Binder variants against enoyl-(acyl carrier protein) reductase

Our target is enoyl-(acyl carrier protein) reductase, or a domain of it, with this sequence: MEKITASQLHKTFETNIYPYFYITKAALPYLNEGDAIINTSSVTAYRGSEHLADYASTKGAIVSFTRSLSSMLAKRKIRVNGVAPGPIWTPLIVASFDKVSDFGKDNPMERAGQPSEVGPAYVFLACEDSSYITGQFIHINGGELVGG

The starting design is a 94-residue minibinder: GPEEVIVGPYRVRRVPNGLDLSRELADGSIALVTIARRGREAIIIEPPKSELSDEAVERLIELVKEAPDPERPLRYLARLVSEDSIRRIREALR

A model of the two together, with the target as the first chain:
Amino acid sequence: MEKITASQLHKTFETNIYPYFYITKAALPYLNEGDAIINTSSVTAYRGSEHLADYASTKGAIVSFTRSLSSMLAKRKIRVNGVAPGPIWTPLIVASFDKVSDFGKDNPMERAGQPSEVGPAYVFLACEDSSYITGQFIHINGGELVGG
Amino acid sequence: GPEEVIVGPYRVRRVPNGLDLSRELADGSIALVTIARRGREAIIIEPPKSELSDEAVERLIELVKEAPDPERPLRYLARLVSEDSIRRIREALR
């Protein structure tokens, strides 16, 4: 908290949460019955983060936004869900940490996931197999029990 | 295959069928938003590719060299970082 500047906070919110509003607003007139929206959040929305409170806060905003949007679009038969990944091997993780060998080892599966282990959740939420699911998040995090 | 348009800072990709959607998402793209149409097309909105510092490139080179299959991390990187950054990494691996 002490090291988060006002400038950093503004940039983080502009980058991570404002686009969801802009993109959704632009798309709404073109959505039809049976369409689905899948937003990307993070385990940090539910667990929090010791080091990235601003980032985790934007991921929590995505959860609330998704749930609000699902309620608003239910009458139009448009489902709105999300995916909350835990630690996933990405280039930014590698570039951001001096020591990456321990990344993801704190979860019950004792490893980070691969992008290919997250992608199938988007496919499931996009198709009719998930027709009764809206306002919900699929947690893909190696076993962290974080809720909702 | 997928069509791509740049809208502001975002890359917007149209995926014309569910098989292509499965491939794009399962092969490691991390989308901000995915909008799926009942007609089996989808739109994936991705963030802009990152320009990496020299230090970040050096760390990535070391890690890709240690990978059992360097092609896998290179595919992930090609989706997320600038073409200049990925070219520099590929050259260092030769």

The structures and binding effects that follow are computed predictions, presumably reasonable ones, and none has been measured.

Trial 1 is R37→L, on the binder's third strand, where the arginine forms a salt bridge with target D35 and a hydrogen bond to the backbone of target Y30. The modelled interaction gets weaker. The variant has no reliable placement on the target, plausibly because leucine offers neither a charge nor a side-chain hydrogen bond.

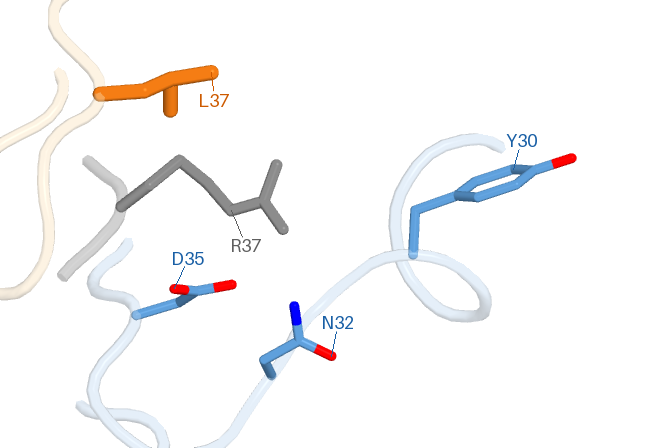
R37→L laid onto the earlier pose, with the old side chain gray, the new one orange, and target Y30, N32 and D35 blue. Throughout, dashed lines are the polar contacts of just the one model drawn; some don't hold up in repeat predictions, and the text doesn't count them.

Trial 2 makes the edit L21→I in the first helix, where the leucine just grazes target A126. This is computed to be unfavorable, and the binder's position becomes uncertain. So faint a contact explains little, although isoleucine, which branches next to the backbone, generally suits helices less well.

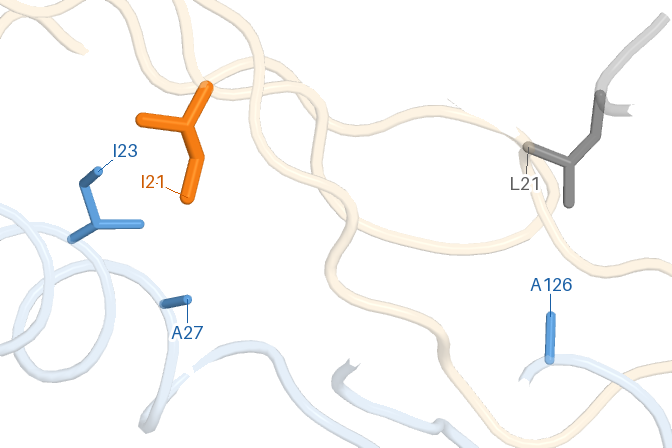
L21→I on the earlier pose, near target I23, A27 and A126.

In trial 3 we have Y10→I, replacing a second-strand tyrosine that rests against target P19. The variant is expected to be a weaker binder. No clear binding arrangement emerges, perhaps because isoleucine cannot reproduce the way a flat aromatic ring lies against proline.

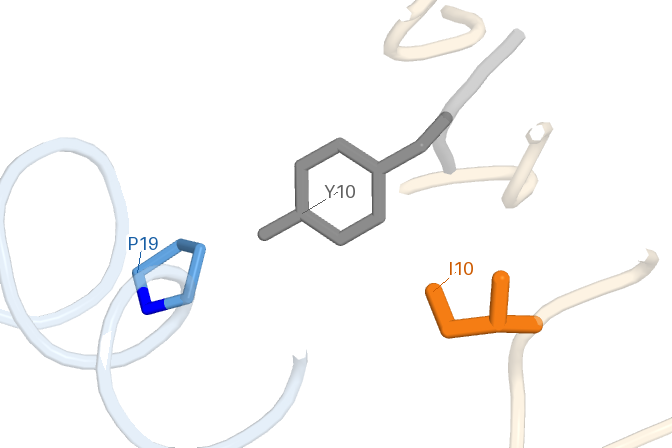
Y10→I on the earlier pose, beside target P19.

Trial 4 pairs L32→Y with V33→I on the third strand. The backbone of binder L32 hydrogen-bonds to target Y20 and T40, while binder V33 leans on that same tyrosine. Together the edits are predicted to be harmful. The complex is poorly defined; the larger side chains may crowd the strand, but we cannot tell which matters.

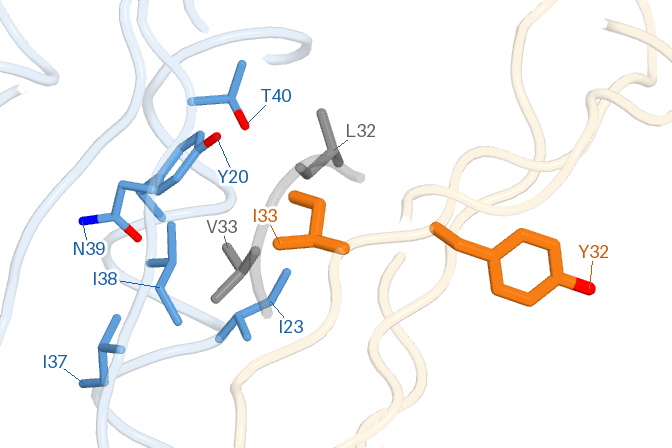
L32→Y and V33→I, with target Y20, I23 and I37 through T40.

Trial 5 changes that valine alone, V33→Y, at its contact with target Y20. Compared with the running best, the modelled interaction weakens. We have no trustworthy new contacts to read, but an aromatic ring may be too much for a space that accommodates valine.

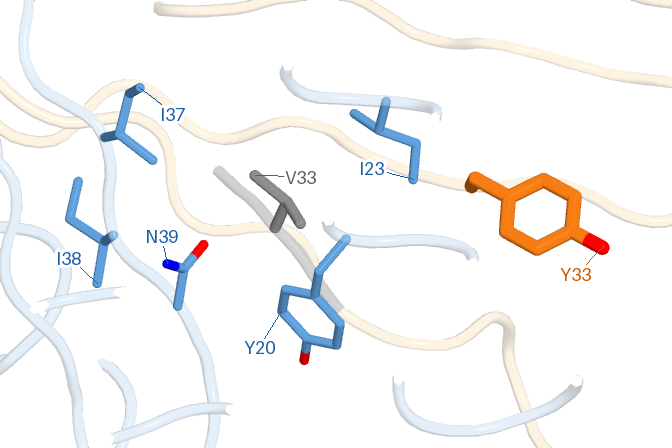
V33→Y on the earlier pose, among target Y20, I23 and I37 through N39.

Trial 6 combines L32→H, at the backbone link to target Y20 and T40, with L63→W, where the binder's second helix meets target V94 and V100. The combination is computed to be unfavorable, leaving no dependable pose. Either histidine's polarity or tryptophan's bulk could be responsible.

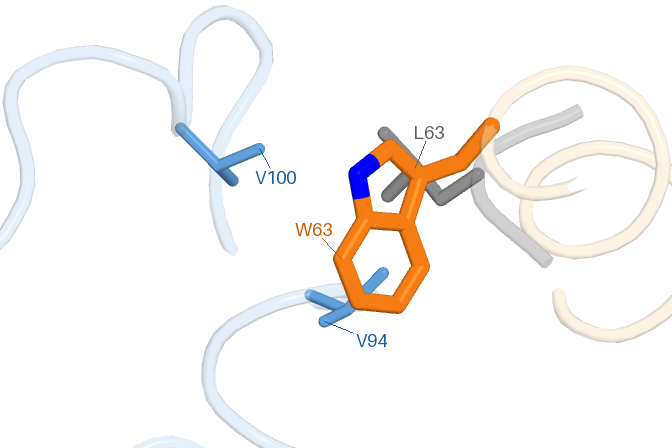
L63→W on the earlier pose, with target V94 and V100.

Trial 7 brings A26→Q and A36→R. Binder A26, in the first helix, brushes target P115 and S116; binder A36, on the third strand, pairs backbones with the target's own A36 and touches target A126. We get what is expected to be a weaker binder, with no settled position. The longer side chains may be awkward here, though their effects cannot be separated.

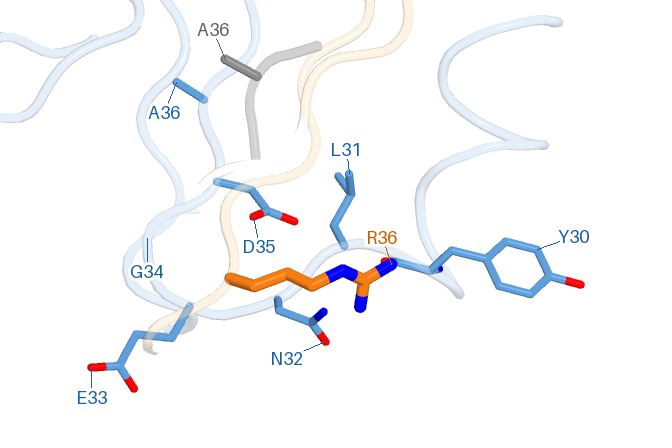
A36→R on the earlier pose, alongside target Y30 through A36.

Trial 8 is A31→F, in the loop before the third strand, where the alanine's backbone hydrogen-bonds to target T40. The edit is predicted to be harmful, so the starting design remains the running best. Without a credible pose, the contacts offer no explanation.

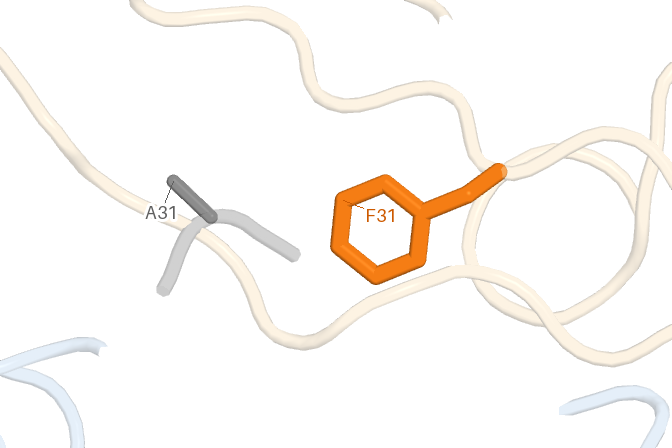
A31→F on the earlier pose, with no target residue close enough to draw.

Trial 9 makes A31→P at that same link to target T40, along with P73→Q at a third-helix position with no consistent target contact. The modelled interaction gets stronger, and both edits enter the running best. Binder P31 keeps the backbone bond and meets target Y122, and binder Q73 lightly touches target P91, although binder R37 loses its bond to target Y30. Adding proline may stiffen the loop, and removing one may relax the helix; neither edit can take sole credit.

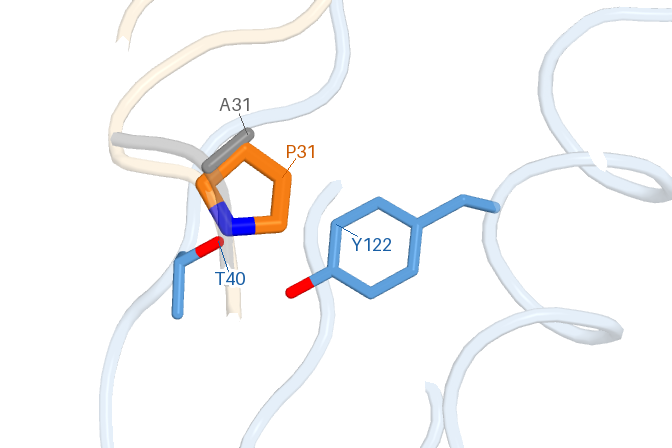
A31→P, with target T40 and Y122.

Trial 10 introduces A56→Q in the second helix, where alanine only skims target A95. This is predicted to be harmless but no real help, and it is not kept. The glutamine sits against target A95, and binder R59 gains a salt bridge with target D98. Possibly the cost of ordering flexible side chains cancels the benefit of those contacts.

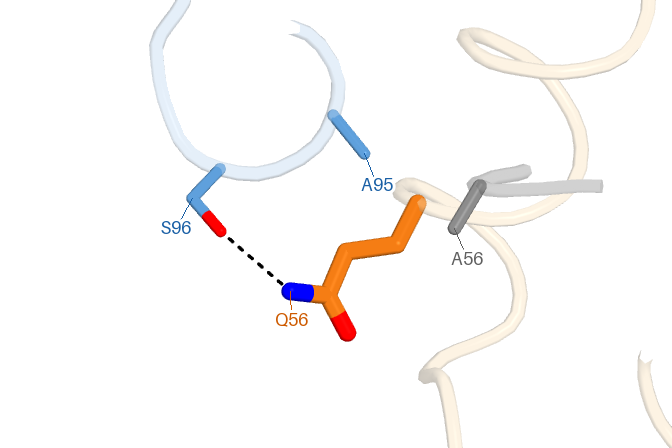
A56→Q, beside target A95 and S96.

Trial 11 joins P31→F with L32→W. Both old residues hydrogen-bond through their backbones to target T40; the proline also touches target Y122, and the leucine target Y20. The modelled interaction becomes far weaker, and the binder can no longer be placed with confidence. Adjacent large rings may disrupt the entry into the strand.

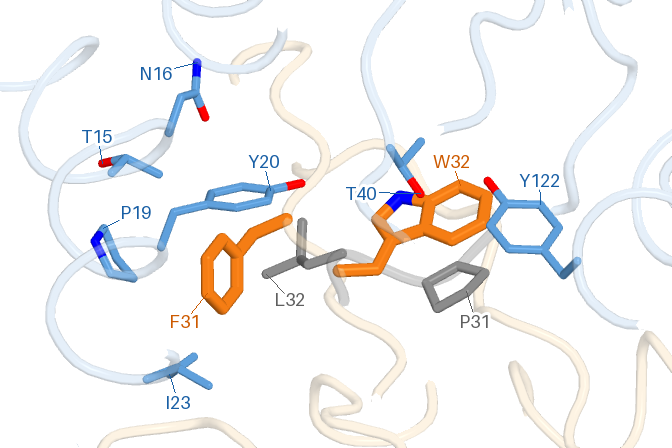
P31→F and L32→W, with target residues including P19, Y20, T40 and Y122.

Trial 12 takes P31→F by itself, again replacing the proline beside target T40 and Y122. It is computed to be unfavorable, though less severely than the pair. Phenylalanine retains both contacts, but the binder shifts. Since it also fares worse than alanine here, its bulk is a likely problem, beyond any loss of proline's rigidity.

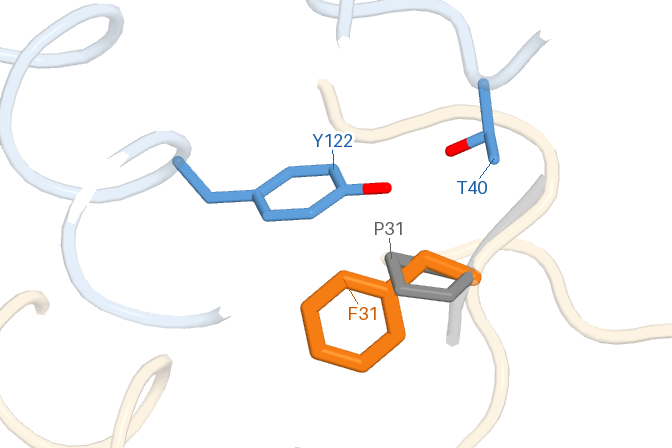
P31→F, next to target T40 and Y122.

In trial 13 the edits are A26→T and A36→K. The first alanine now lies against target S116, and the second contacts target A36 and A126. Predicted binding is essentially unchanged, and the running best stands. Threonine reaches target G119 and P120, while lysine preserves the backbone pairing and the A126 contact. Position 36 can apparently accept a long side chain in this setting, perhaps because its hydrogen bonding uses the backbone.

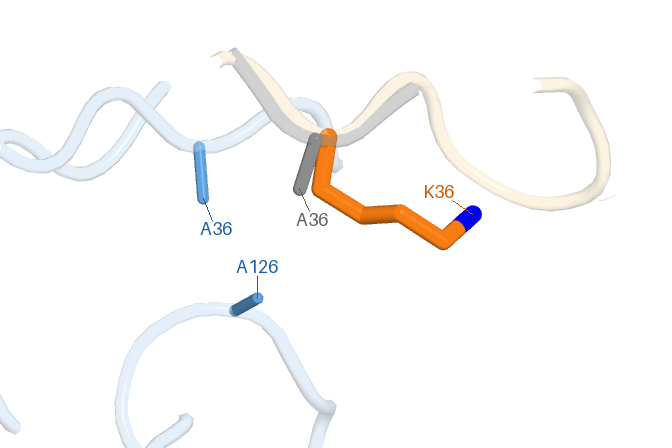
Binder A36→K, with target A36 and A126.

Trial 14 is G18→L, at a first-helix glycine that makes no lasting contact with the target. The variant is expected to be a stronger binder and becomes the running best. Leucine settles against target C127. It probably buries more nonpolar surface, and it may also steady the helix, since glycine is a poor helix former.

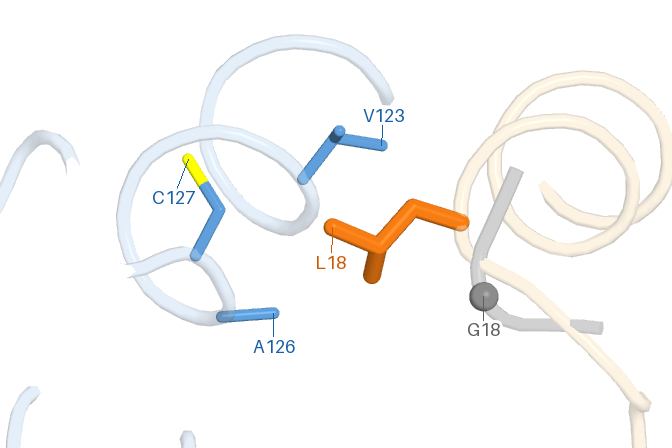
G18→L, near target V123, A126 and C127.

Trial 15 makes L60→I in the second helix, where the leucine currently touches target P91. The modelled interaction gets much stronger, and we carry the edit forward. Isoleucine rests on target V94 instead. Elsewhere, binder L18 reaches target V123, binder R59 hydrogen-bonds to the backbone of target V94, and binder L63 trades target V94 for W89. Binder R38 loses its salt bridge with target E128, and binder L80 leaves target P91. The two isomers differ in shape rather than size, so the gain likely reflects a better seating of the helix against this part of the target.

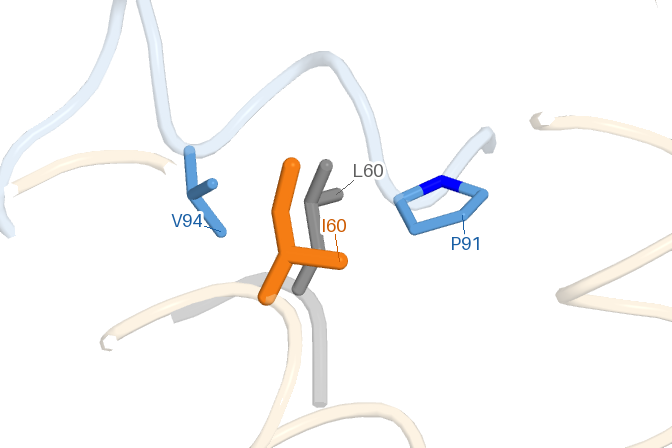
L60→I, with target P91 and V94.

Trial 16 is T34→V, where the third-strand threonine lies against target I38 and pairs with its backbone. The edit is predicted to be harmful and is dropped. Valine keeps those contacts and adds target Y122, which binder P31 also touches. Despite these and other gains, binder L18 loses target V123, and the hydrogen bonds from binder R37 to target Y30 and binder Q73 to target W89 disappear. Swapping a hydroxyl for a methyl may disturb the fit well beyond the edited site.

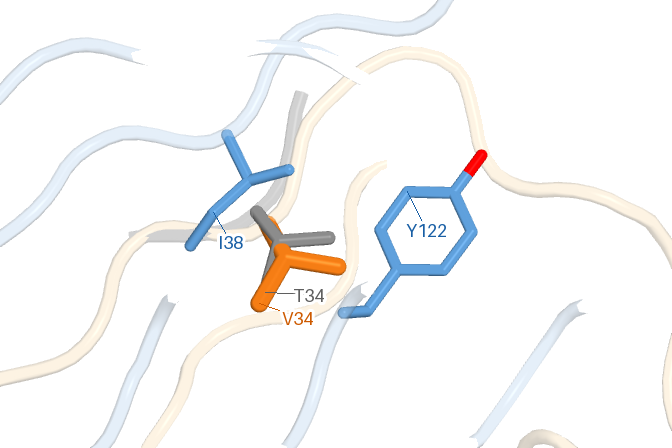
T34→V, beside target I38 and Y122.

Trial 17 makes V33→Q, at the valine nestled against target Y20 and I23. The result is expected to be a far weaker binder. Glutamine still touches target Y20, and its backbone hydrogen-bonds to target Y20 and T40, but the I23 contact goes. Binder L18, A26 and L32 also lose their packing against target V123, S116 and Y20, respectively. Taken with the tyrosine result, this suggests a site suited to a small, nonpolar side chain.

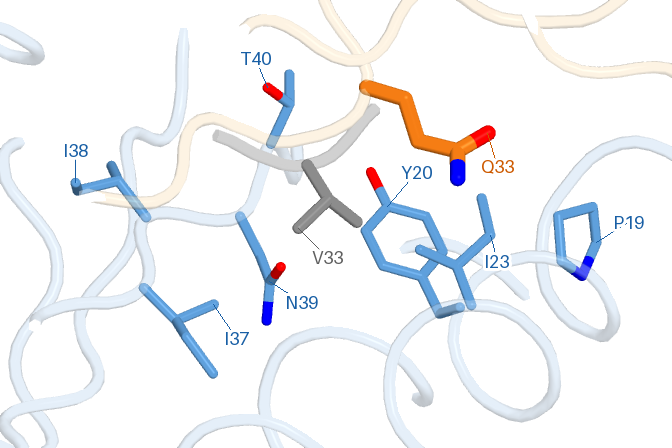
V33→Q, among target P19, Y20, I23 and I37 through T40.

The best design overall is therefore that of trial 15, carrying G18→L, A31→P, L60→I and P73→Q, and it is predicted to bind far more strongly than the start. Its sequence is: GPEEVIVGPYRVRRVPNLLDLSRELADGSIPLVTIARRGREAIIIEPPKSELSDEAVERIIELVKEAPDPERQLRYLARLVSEDSIRRIREALR

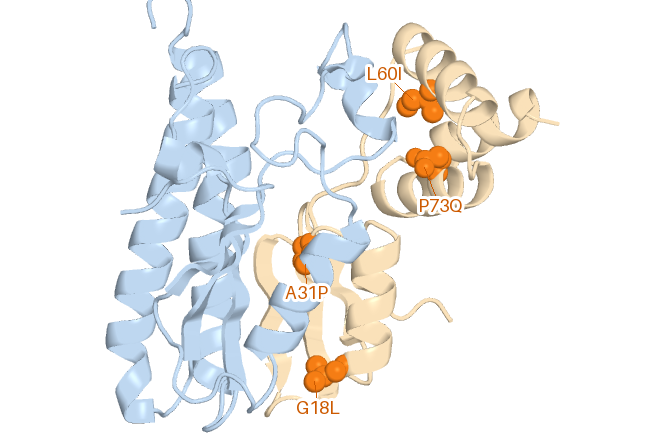
The whole final complex, with the target pale blue, the binder pale orange, and side chains that differ from the start as orange spheres.

So what does this target want? The predictions favor a binder strand whose backbone at positions 32, 34 and 36 pairs with target T40, I38 and A36. Along that strand, they favor a compact valine at 33 against target Y20 and I23, threonine over valine at 34, and arginine at 37 for target D35. Proline at binder position 31 and glutamine at 73 are supported as a pair.

Around the strand, the predictions favor well-shaped nonpolar contacts: binder Y10 on target P19, binder L18 and L21 near target V123, and especially binder I60 on target V94. Binder L63, Y76, L77 and L80 cover target W89 through L92, although none is tested alone. The predictions argue against large aromatics at binder positions 31 and 33, and possibly 32, against glutamine at 33, and against assuming that similar side chains are interchangeable: leucine to isoleucine is computed to be unfavorable at 21 and highly favorable at 60.